Target methyltransferase: MIEINKIYNESCLETLSRIPDNSIDLVITSPPYNMNLRIRNGKYCSRQIVKEFSTKYENFDDNIPIEEYYKFHFKVLKELLRTSNIIFYNIQIVTGSKRAIFKIIGELSDYLKDIIIWDKGYAQPAMAQNVLNRRTELILIFDAKDAISRQFKKANFKRGTLDDLWLIKRGKKITSSHSAVFPEELVKNIIENFSDEGDLIYDPFMGTGTTAYVAKLLNRNYLGSELTSRYYEVINKRLSELKCQISFY

Starting nanobody: DVQLVESGGGLVQPGGSLRLSCAASGRTFSKLAMGWFRQAPGKEREFIGAISASGGLIYYALSEKGRFTISRDNSKNTLYLQMNSLRPEDTAVYYCAANKDPNRLGRRYDYWGQGTLVTVSS

Predicted structure:
């Protein structure tokens, strides 16, 4: 049993262990992409630990962080497939995540329904020579039941009007302590087009709470996991400032 | 068709406790999400909370700080509302409701009971 319309300050794997099969209508999430993070017992480790380890061993190979990154996200996605109808999983292809992400896509290809390209509208020039600017991100769409069909069970858009390329500019940072911003417009587009009022929206990597905030604003139920106590407090403050009226007629 | 009948209402003193029951007749209780509502005289109907068909998901809309507990027993086709530390402002007609979607909490309800009156007065 789990109470909904709550954010849990814990690992998403702990939250997911209490979520019944096929009980979440929609997942929207943007997990961390930093390959220098080390995952231990379902928790992230700092980049400093990885760097210190590498300087003490001649043959250190950063494949260890990549494999642990892969294993963690594969485990999370398997639990999302068990619990949820449809999953929008935002990822960015960067050097530190590239191999793991394509391995995950390959192994879960039976559940991959579609992909949206998120065009941020602008890219900073690459820092190094001979490197493409990174303007886009991917939103992987997994469907546990019907990935072969491209037809969505919930589709609130007029036929012929919604593309697989979304031009949505990057949002402003909410706090100086948070480096990534998941834009409200992106989350709003997913919720409005692929869910109905009263649906349950889950974000296993809630961050500063944009998924829960937009879900509450749009009269959807929410559930979230955030391991970081600082972000958990930001989420709760943000949600407490939002008045929500829900119609049940 | 599903028929819902609330029972267990009555007069109770402030600070008392009461357990409401909602008996479902017909088929498929175990496939229905269930909710509790109340309506005080002259006020709009208020959503208390809901529970999924399996009992695995629960939602409390009312800011009662744990005074009310929703549960169900699928072997008895019965929904429960346990109300503790009752106050005069809890006086209302209490309704149970059912949704055909087993995991739909708080959106719409397809079937409604007739209600049971709870009066909290000394």
């Amino acid at each position: 049993m789990i109470e909904i319309n709550k954010i849990y300050n814990e690992s998403c794997l702990e939250t997911l262990s209490r979520i019944p099969d096929n009980s979440i209508d929609l997942v929207i999430t943007s997990p961390p992409y930093n390959m220098n993070l080390r995952i231990r017992n379902g928790k992230y480790c700092s980049r400093q630990i990885v760097k210190e380890f590498s300087t003490k061993y001649e043959n250190f190979d950063d494949n260890i962080p990549i494999e642990e990154y892969y294993k963690f996200h594969f485990k999370v996605l398997k639990e999302l497939l068990r619990t949820s109808n449809i999953i929008f999983y935002n990822i960015q292809i960067v050097t530190g995540s590239k191999r793991a992400i394509f391995k995950i896509i390959g192994e879960l290809s039976d559940y991959l329904k579609d992909i949206i390209i998120w065009d941020k509208g602008y890219a900073q020039p690459a820092m190094a020579q001979n490197v493409l600017n990174r303007r886009t991100e991917l939103i992987l769409i997994f469907d546990a039941k019907d990935a072969i069909s491209r037809q969505f069970k919930k589709a609130n858009f007029k036929r012929g009007t919604l593309d697989d390329l979304w031009l949505i500019k990057r949002g402003k940072k909410i706090t100086s302590s948070h480096s990534a911003v998941f834009p409200e417009e992106l989350v709003k587009n997913i919720i409005e087009n692929f869910s109905d009022e009263g649906d349950l929206i889950y974000d296993p990597f809630m961050g500063t709470g944009t998924t829960a905030y937009v879900a509450k604003l749009l009269n959807r139920n929410y559930l979230g996991s955030e391991l970081t106590s600082r972000y958990y407090e930001v989420i709760n403050k943000r949600l407490s400032e939002l008045k929500c009226q829900i119609s049940f007629y | 068709d599903v028929q819902l009948v609330e029972s267990g209402g009555g007069l109770v003193q402030p600070g008392g406790s009461l357990r409401l029951s909602c008996a479902a007749s017909g088929r498929t209780f175990s496939k229905l999400a269930m909710g509790w509502f109340r309506q005080a005289p002259g006020k709009e109907r208020e959503f208390i909370g809901a529970i999924s068909a399996s009992g695995g998901l629960i939602y409390y809309a009312l800011s009662e700080k744990g005074r009310f507990t929703i549960s169900r027993d699928n072997s008895k086709n019965t929904l429960y509302l346990q109300m503790n530390s009752l106050r005069p402002e809890d006086t209302a007609v209490y309704y149970c409701a059912a949704n055909k979607d087993p995991n739909r909490l708080g959106r719409r309800y397809d079937y409604w009971g007739q209600g049971t009156l709870v009066t909290v007065s000394s």

The site includes both ends of the target chain and the loop around its Glu197. The nanobody's CDR2 pairs with the backbone of target Ile2 and Ile4, CDR3 reaches the loop, and the framework meets target Phe248 and Tyr249. All structures and binding effects here are computed and would need experiments to confirm them. Numbering is sequential along each chain, not by an antibody scheme. Mutations are always in the binder, and the parent sequence is the best design so far.

## Candidate 1: position 107

Arg107→Phe replaces a side chain that hydrogen-bonds to the backbone of target Glu197. The predicted binding outlook is positive, and the mutation is kept. The ring lies against target Gly198, Asn219, Asn221, Ile246 and Ser247, and this broader packing probably outweighs the lost bond.

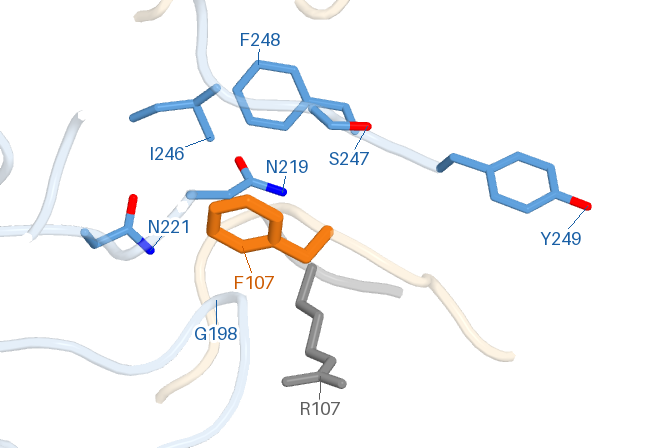
Arg107→Phe, old side chain gray and new orange, with target residues including Gly198, Asn221 and Ile246 in blue. Each close-up shows one of several predicted models, with close polar atoms joined by dashes; a bond that most other predictions lack is treated as absent in the text.

## Candidate 2: positions 57 and 59

Leu57→Arg and Tyr59→His alter residues resting on target Ile4, with the leucine also covering Pro20 and Ser23, and the tyrosine Asn5. The predicted call is sharply reduced binding, so the parent sequence stands. No reliable pose emerges. A charge on this largely nonpolar patch may be responsible, though neither mutation is tested alone.

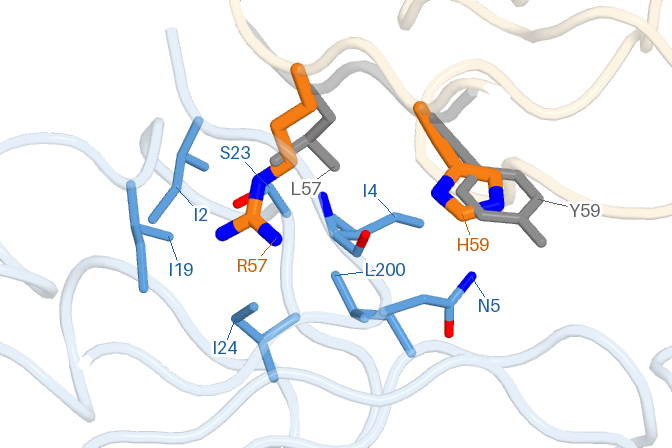
Leu57→Arg and Tyr59→His, overlaid on the earlier pose near target Ile4, Asn5 and Ser23.

## Candidate 3: positions 58, 59 and 104

Ile58→Val, Tyr59→His and Arg104→Lys change the partners of target Met1 and Glu3, Ile4 and Asn5, and Glu197 through Asp199, respectively. The variant shows a computed gain in affinity, and all three carry forward. Val58 preserves its contacts, His59 adds a hydrogen bond to target Asn5, and Lys104 keeps the Asp199 salt bridge without arginine's close approach to target Lys154. Binder Arg108 and Tyr109 also gain backbone bonds to the target's tail. Any of these could contribute.

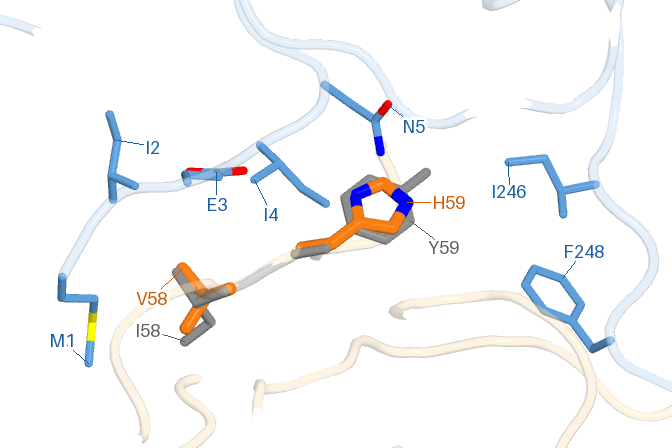
Ile58→Val and Tyr59→His beside target Met1 through Asn5.

## Candidate 4: positions 56, 58 and 107

Gly56→Met and Val58→His alter the residues paired with the target's N-terminal backbone, while Phe107→Gln removes the ring from target Glu197, Gly198 and Ile246. Relative to the parent sequence, the modelled interaction is far weaker. The pairing survives, but Gln107 only grazes the target and binder Tyr109 loses its backbone bond, suggesting a loosened CDR3.

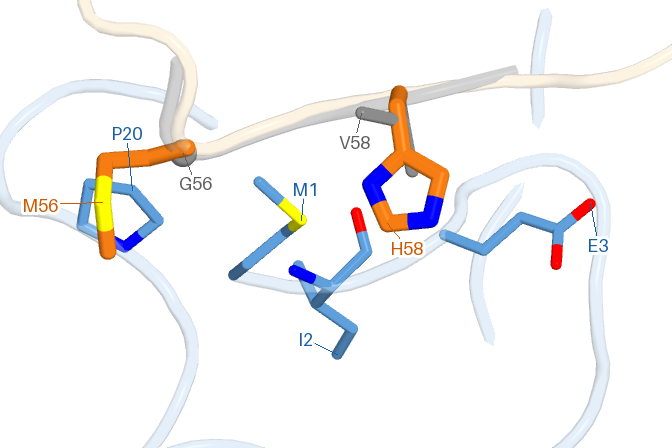
Gly56→Met and Val58→His with target Met1, Ile2, Glu3 and Pro20.

## Candidate 5: positions 56, 58 and 107

Gly56→Ser, Val58→Ile and Phe107→Gly revisit the same backbone pairing and loop packing. The predicted outlook is strongly negative, with no dependable pose to inspect. Earlier parents accommodate Ile58, so the missing ring or the serine is the likelier cause.

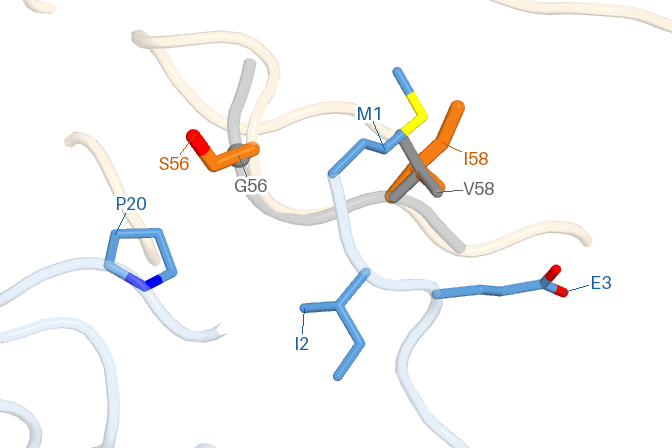
Gly56→Ser and Val58→Ile with target Met1, Ile2, Glu3 and Pro20.

## Candidate 6: positions 99 and 106

Asn99→Ser changes a residue with no consistent target contact, and Gly106→Lys one that just brushes target Ile246 and Phe248. The prediction is enhanced binding, and both join the parent sequence. Ser99 still makes no stable contact, while Lys106 packs against target Cys244, Ile246 and Phe248 and bonds through its backbone to Asn221. Lysine's long hydrocarbon stem plausibly fills unused space, although an indirect effect of Ser99 remains possible.

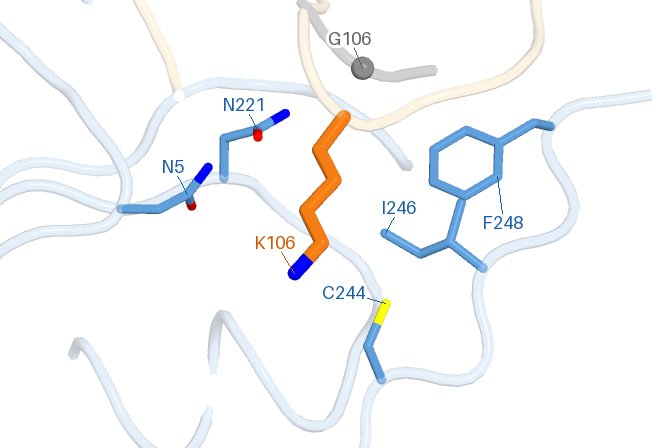
Gly106→Lys among target Asn221, Cys244, Ile246 and Phe248.

## Candidate 7: positions 55 and 106

Gly55→Arg adds bulk at the fringe of target Met1, and Lys106→Arg replaces the lysine lying along the target's tail. This variant has a large computed loss in affinity. Arg106 trades the tail packing and Asn221 bond for a hydrogen bond to the backbone of target Arg220, while Arg55 gains nothing. The lost packing may matter, but so may the lost glycine.

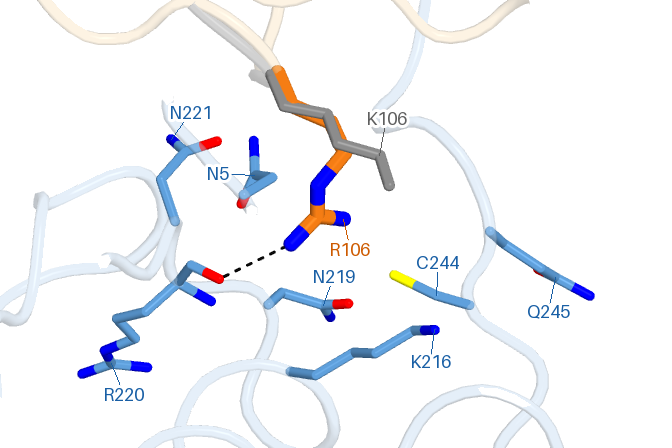
Lys106→Arg near target Arg220, Asn221 and Cys244.

## Candidate 8: positions 59, 104 and 109

His59→Gly, Lys104→Leu and Tyr109→Ala replace residues bonded to target Asn5, Asp199 and Phe248, respectively. Compared with the parent sequence, predicted binding is much weaker. The pose shifts and those bonds vanish, leaving Leu104 against target Ile4 and Phe248, and Ala109 against Tyr249. Removing several polar anchors at once probably lets the binder slide.

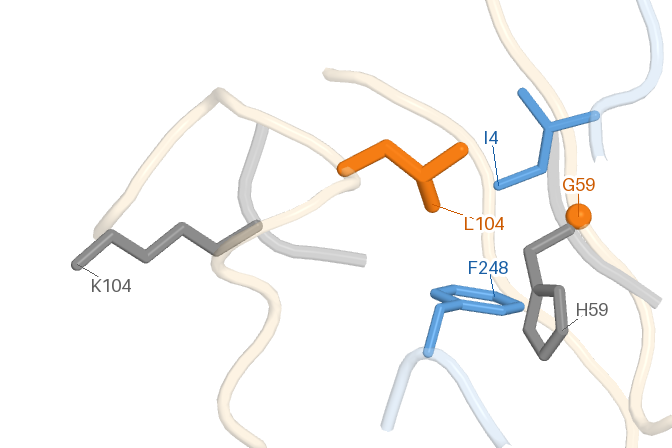
Lys104→Leu and His59→Gly near target Ile4 and Phe248, with the old binder overlaid on the new pose.

## Candidate 9: positions 56, 58 and 59

Gly56→Tyr, Val58→Gly and His59→Gln all face the target stretch from Met1 to Asn5. The computed outlook is decidedly poor, a large drop. The backbone pairing holds, Gln59 still bonds to target Asn5, and Tyr56 reaches Pro20. However, Gly58 gives up the packing on target Met1 and Glu3 and may make the strand too flexible.

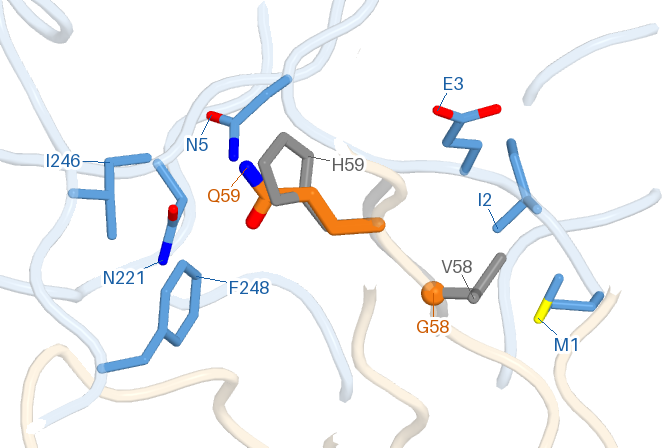
Val58→Gly and His59→Gln beside target Met1, Glu3 and Asn5.

## Candidate 10: position 105

Leu105→Phe enlarges a side chain resting on target Ile4. The predicted call is greatly reduced binding. The ring still meets Ile4, but binder Arg45 loses target Tyr249, and binder Lys106 loses its bond to target Asn221. The extra bulk seems to disturb neighbouring contacts, despite some new ones along the target's tail.

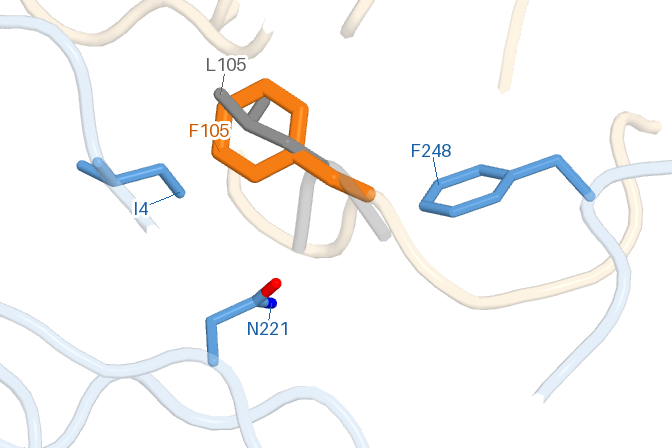
Leu105→Phe with target Ile4, Asn221 and Phe248.

## Candidate 11: positions 58 and 107

Val58→Phe puts a ring over target Met1 and Glu3, while Phe107→Leu takes one away from target Glu197 and Gly198. Modelled against the target, the variant loses affinity heavily. Both new residues add contacts, so local packing does not explain the result. Binder Arg45 and Tyr60 do lose target Tyr249 and Glu3, respectively, which may signal a poorer overall fit.

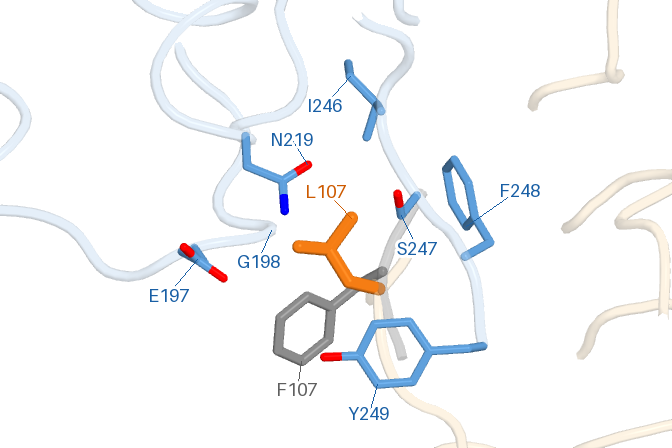
Phe107→Leu near target Glu197, Gly198, Ser247 and Tyr249.

## Candidate 12: position 55

Gly55→Tyr changes a residue that hardly reaches target Met1. Relative to the parent sequence, the interaction is predicted to be far weaker. Tyr55 is just as peripheral, and although binder Lys106 slips off target Phe248, the contacts offer little explanation. The CDR2 turn may need a backbone shape that favors glycine, which would also fit the Arg55 result.

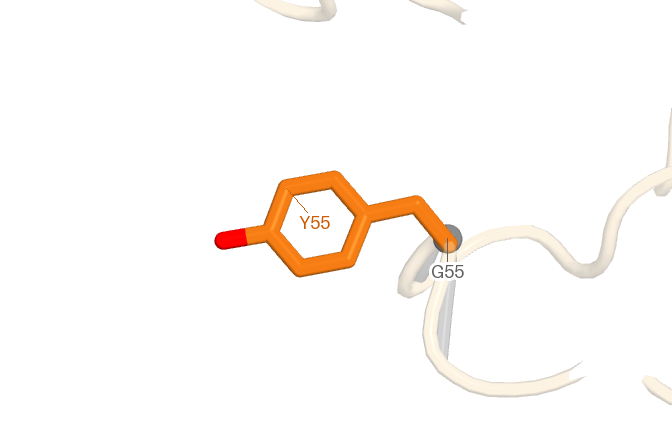
Gly55→Tyr, with no target residue near enough to draw.

## Candidate 13: positions 58, 59 and 107

Val58→Leu, His59→Tyr and Phe107→Leu alter the contacts with target Met1 and Glu3, Asn5, and the Glu197 loop. The expected effect on binding is strongly negative. Leu58 keeps valine's contacts, but Tyr59 lacks the Asn5 hydrogen bond, Leu107 only skims the loop, and binder Arg45 releases target Tyr249. These losses may add up.

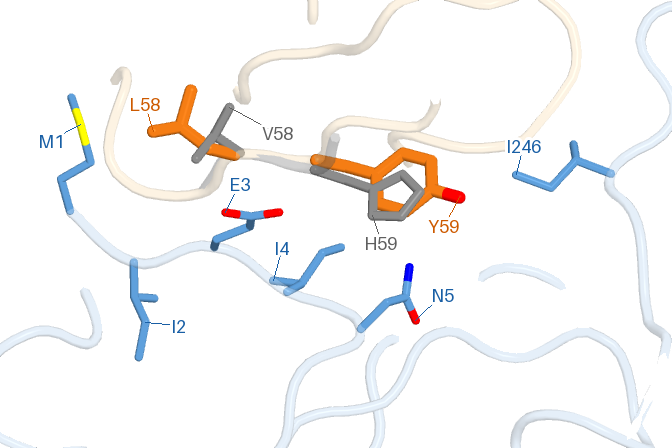
Val58→Leu and His59→Tyr beside target Met1 through Asn5.

## Candidate 14: positions 59 and 104

His59→Tyr and Lys104→Arg restore the starting residues opposite target Asn5 and Asp199. The prediction is a steep reduction in binding. Tyr59 packs without the Asn5 bond, while Arg104 keeps the salt bridge but loses the bond to target Glu197 and approaches the like charge of target Lys154. This suggests that His59, Lys104 or both contribute to the gain in candidate 3.

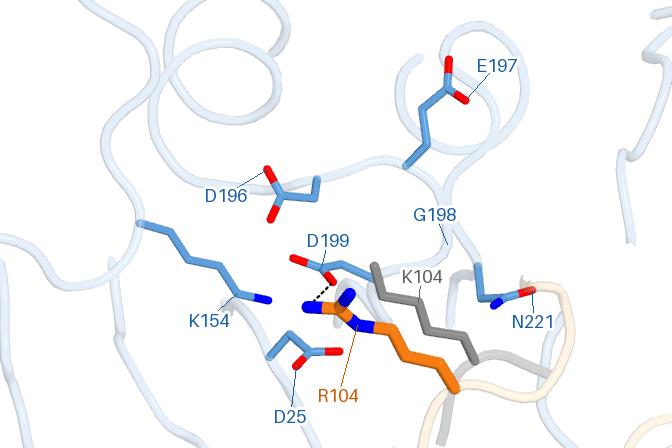
Lys104→Arg near target Lys154, Glu197 and Asp199.

## Candidate 15: positions 108 and 109

Arg108→Lys and Tyr109→Gly change two residues packed against target Phe248, the tyrosine also sharing a backbone bond with it. The variant's computed affinity falls sharply. Lys108 retains only a glancing contact, Gly109 has no lasting one, and binder Phe37 also loses Phe248. The target's tail probably becomes poorly supported.

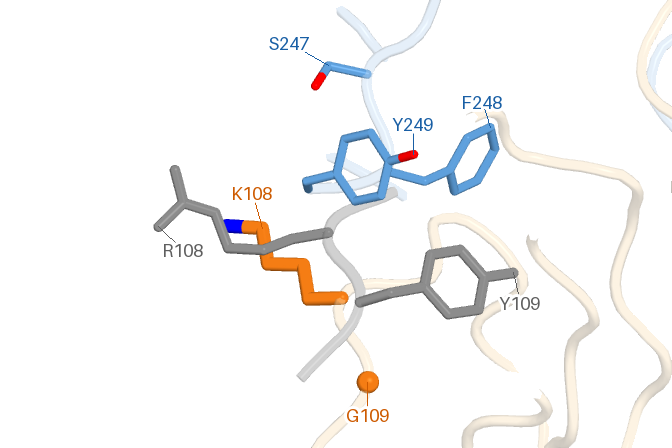
Arg108→Lys and Tyr109→Gly with target Ser247, Phe248 and Tyr249.

## What the target wants

Candidate 6 is the best design, with far better predicted binding than the start. It carries Ile58→Val, Tyr59→His, Asn99→Ser, Arg104→Lys, Gly106→Lys and Arg107→Phe.

Final sequence: DVQLVESGGGLVQPGGSLRLSCAASGRTFSKLAMGWFRQAPGKEREFIGAISASGGLVHYALSEKGRFTISRDNSKNTLYLQMNSLRPEDTAVYYCAASKDPNKLKFRYDYWGQGTLVTVSS

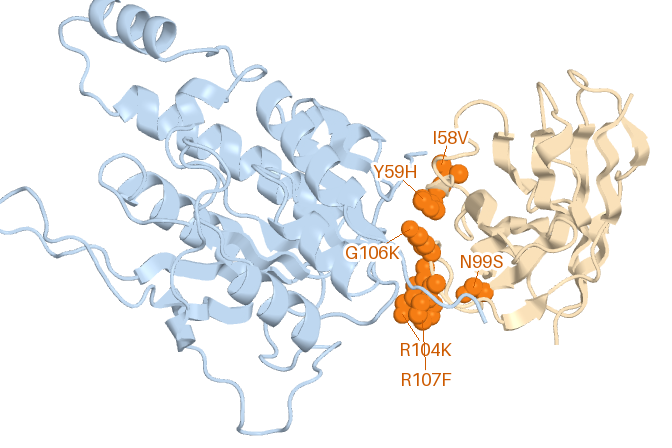
The final complex, target pale blue and binder pale orange, with side chains that differ from the start as orange spheres.

The predictions favor a binder that holds both ends of the target chain and the acidic loop. At the target's N-terminus, binder Gly56 and Val58 supply backbone pairing, Leu57 and Leu105 give aliphatic cover to target Ile4, and His59 offers a hydrogen bond to target Asn5. At the loop, the favored residues are a lysine at 104 for target Asp199 and an aromatic ring at 107. At the C-terminus, the long stem of binder Lys106 joins Phe37, Phe47, Arg108 and Tyr109 around target Phe248, while binder Arg45 and Trp112 hold target Tyr249.

Single mutations argue against bulk at binder position 55 and a phenylalanine at 105. Combined mutations caution, less specifically, against a charge at 57, replacing Gly56, glycine or rings at 58, restoring Tyr59 with Arg104, and stripping the rings from 107 or 109. The predictions tend to disfavor new contacts that come at the cost of established ones, particularly those on the target's tail.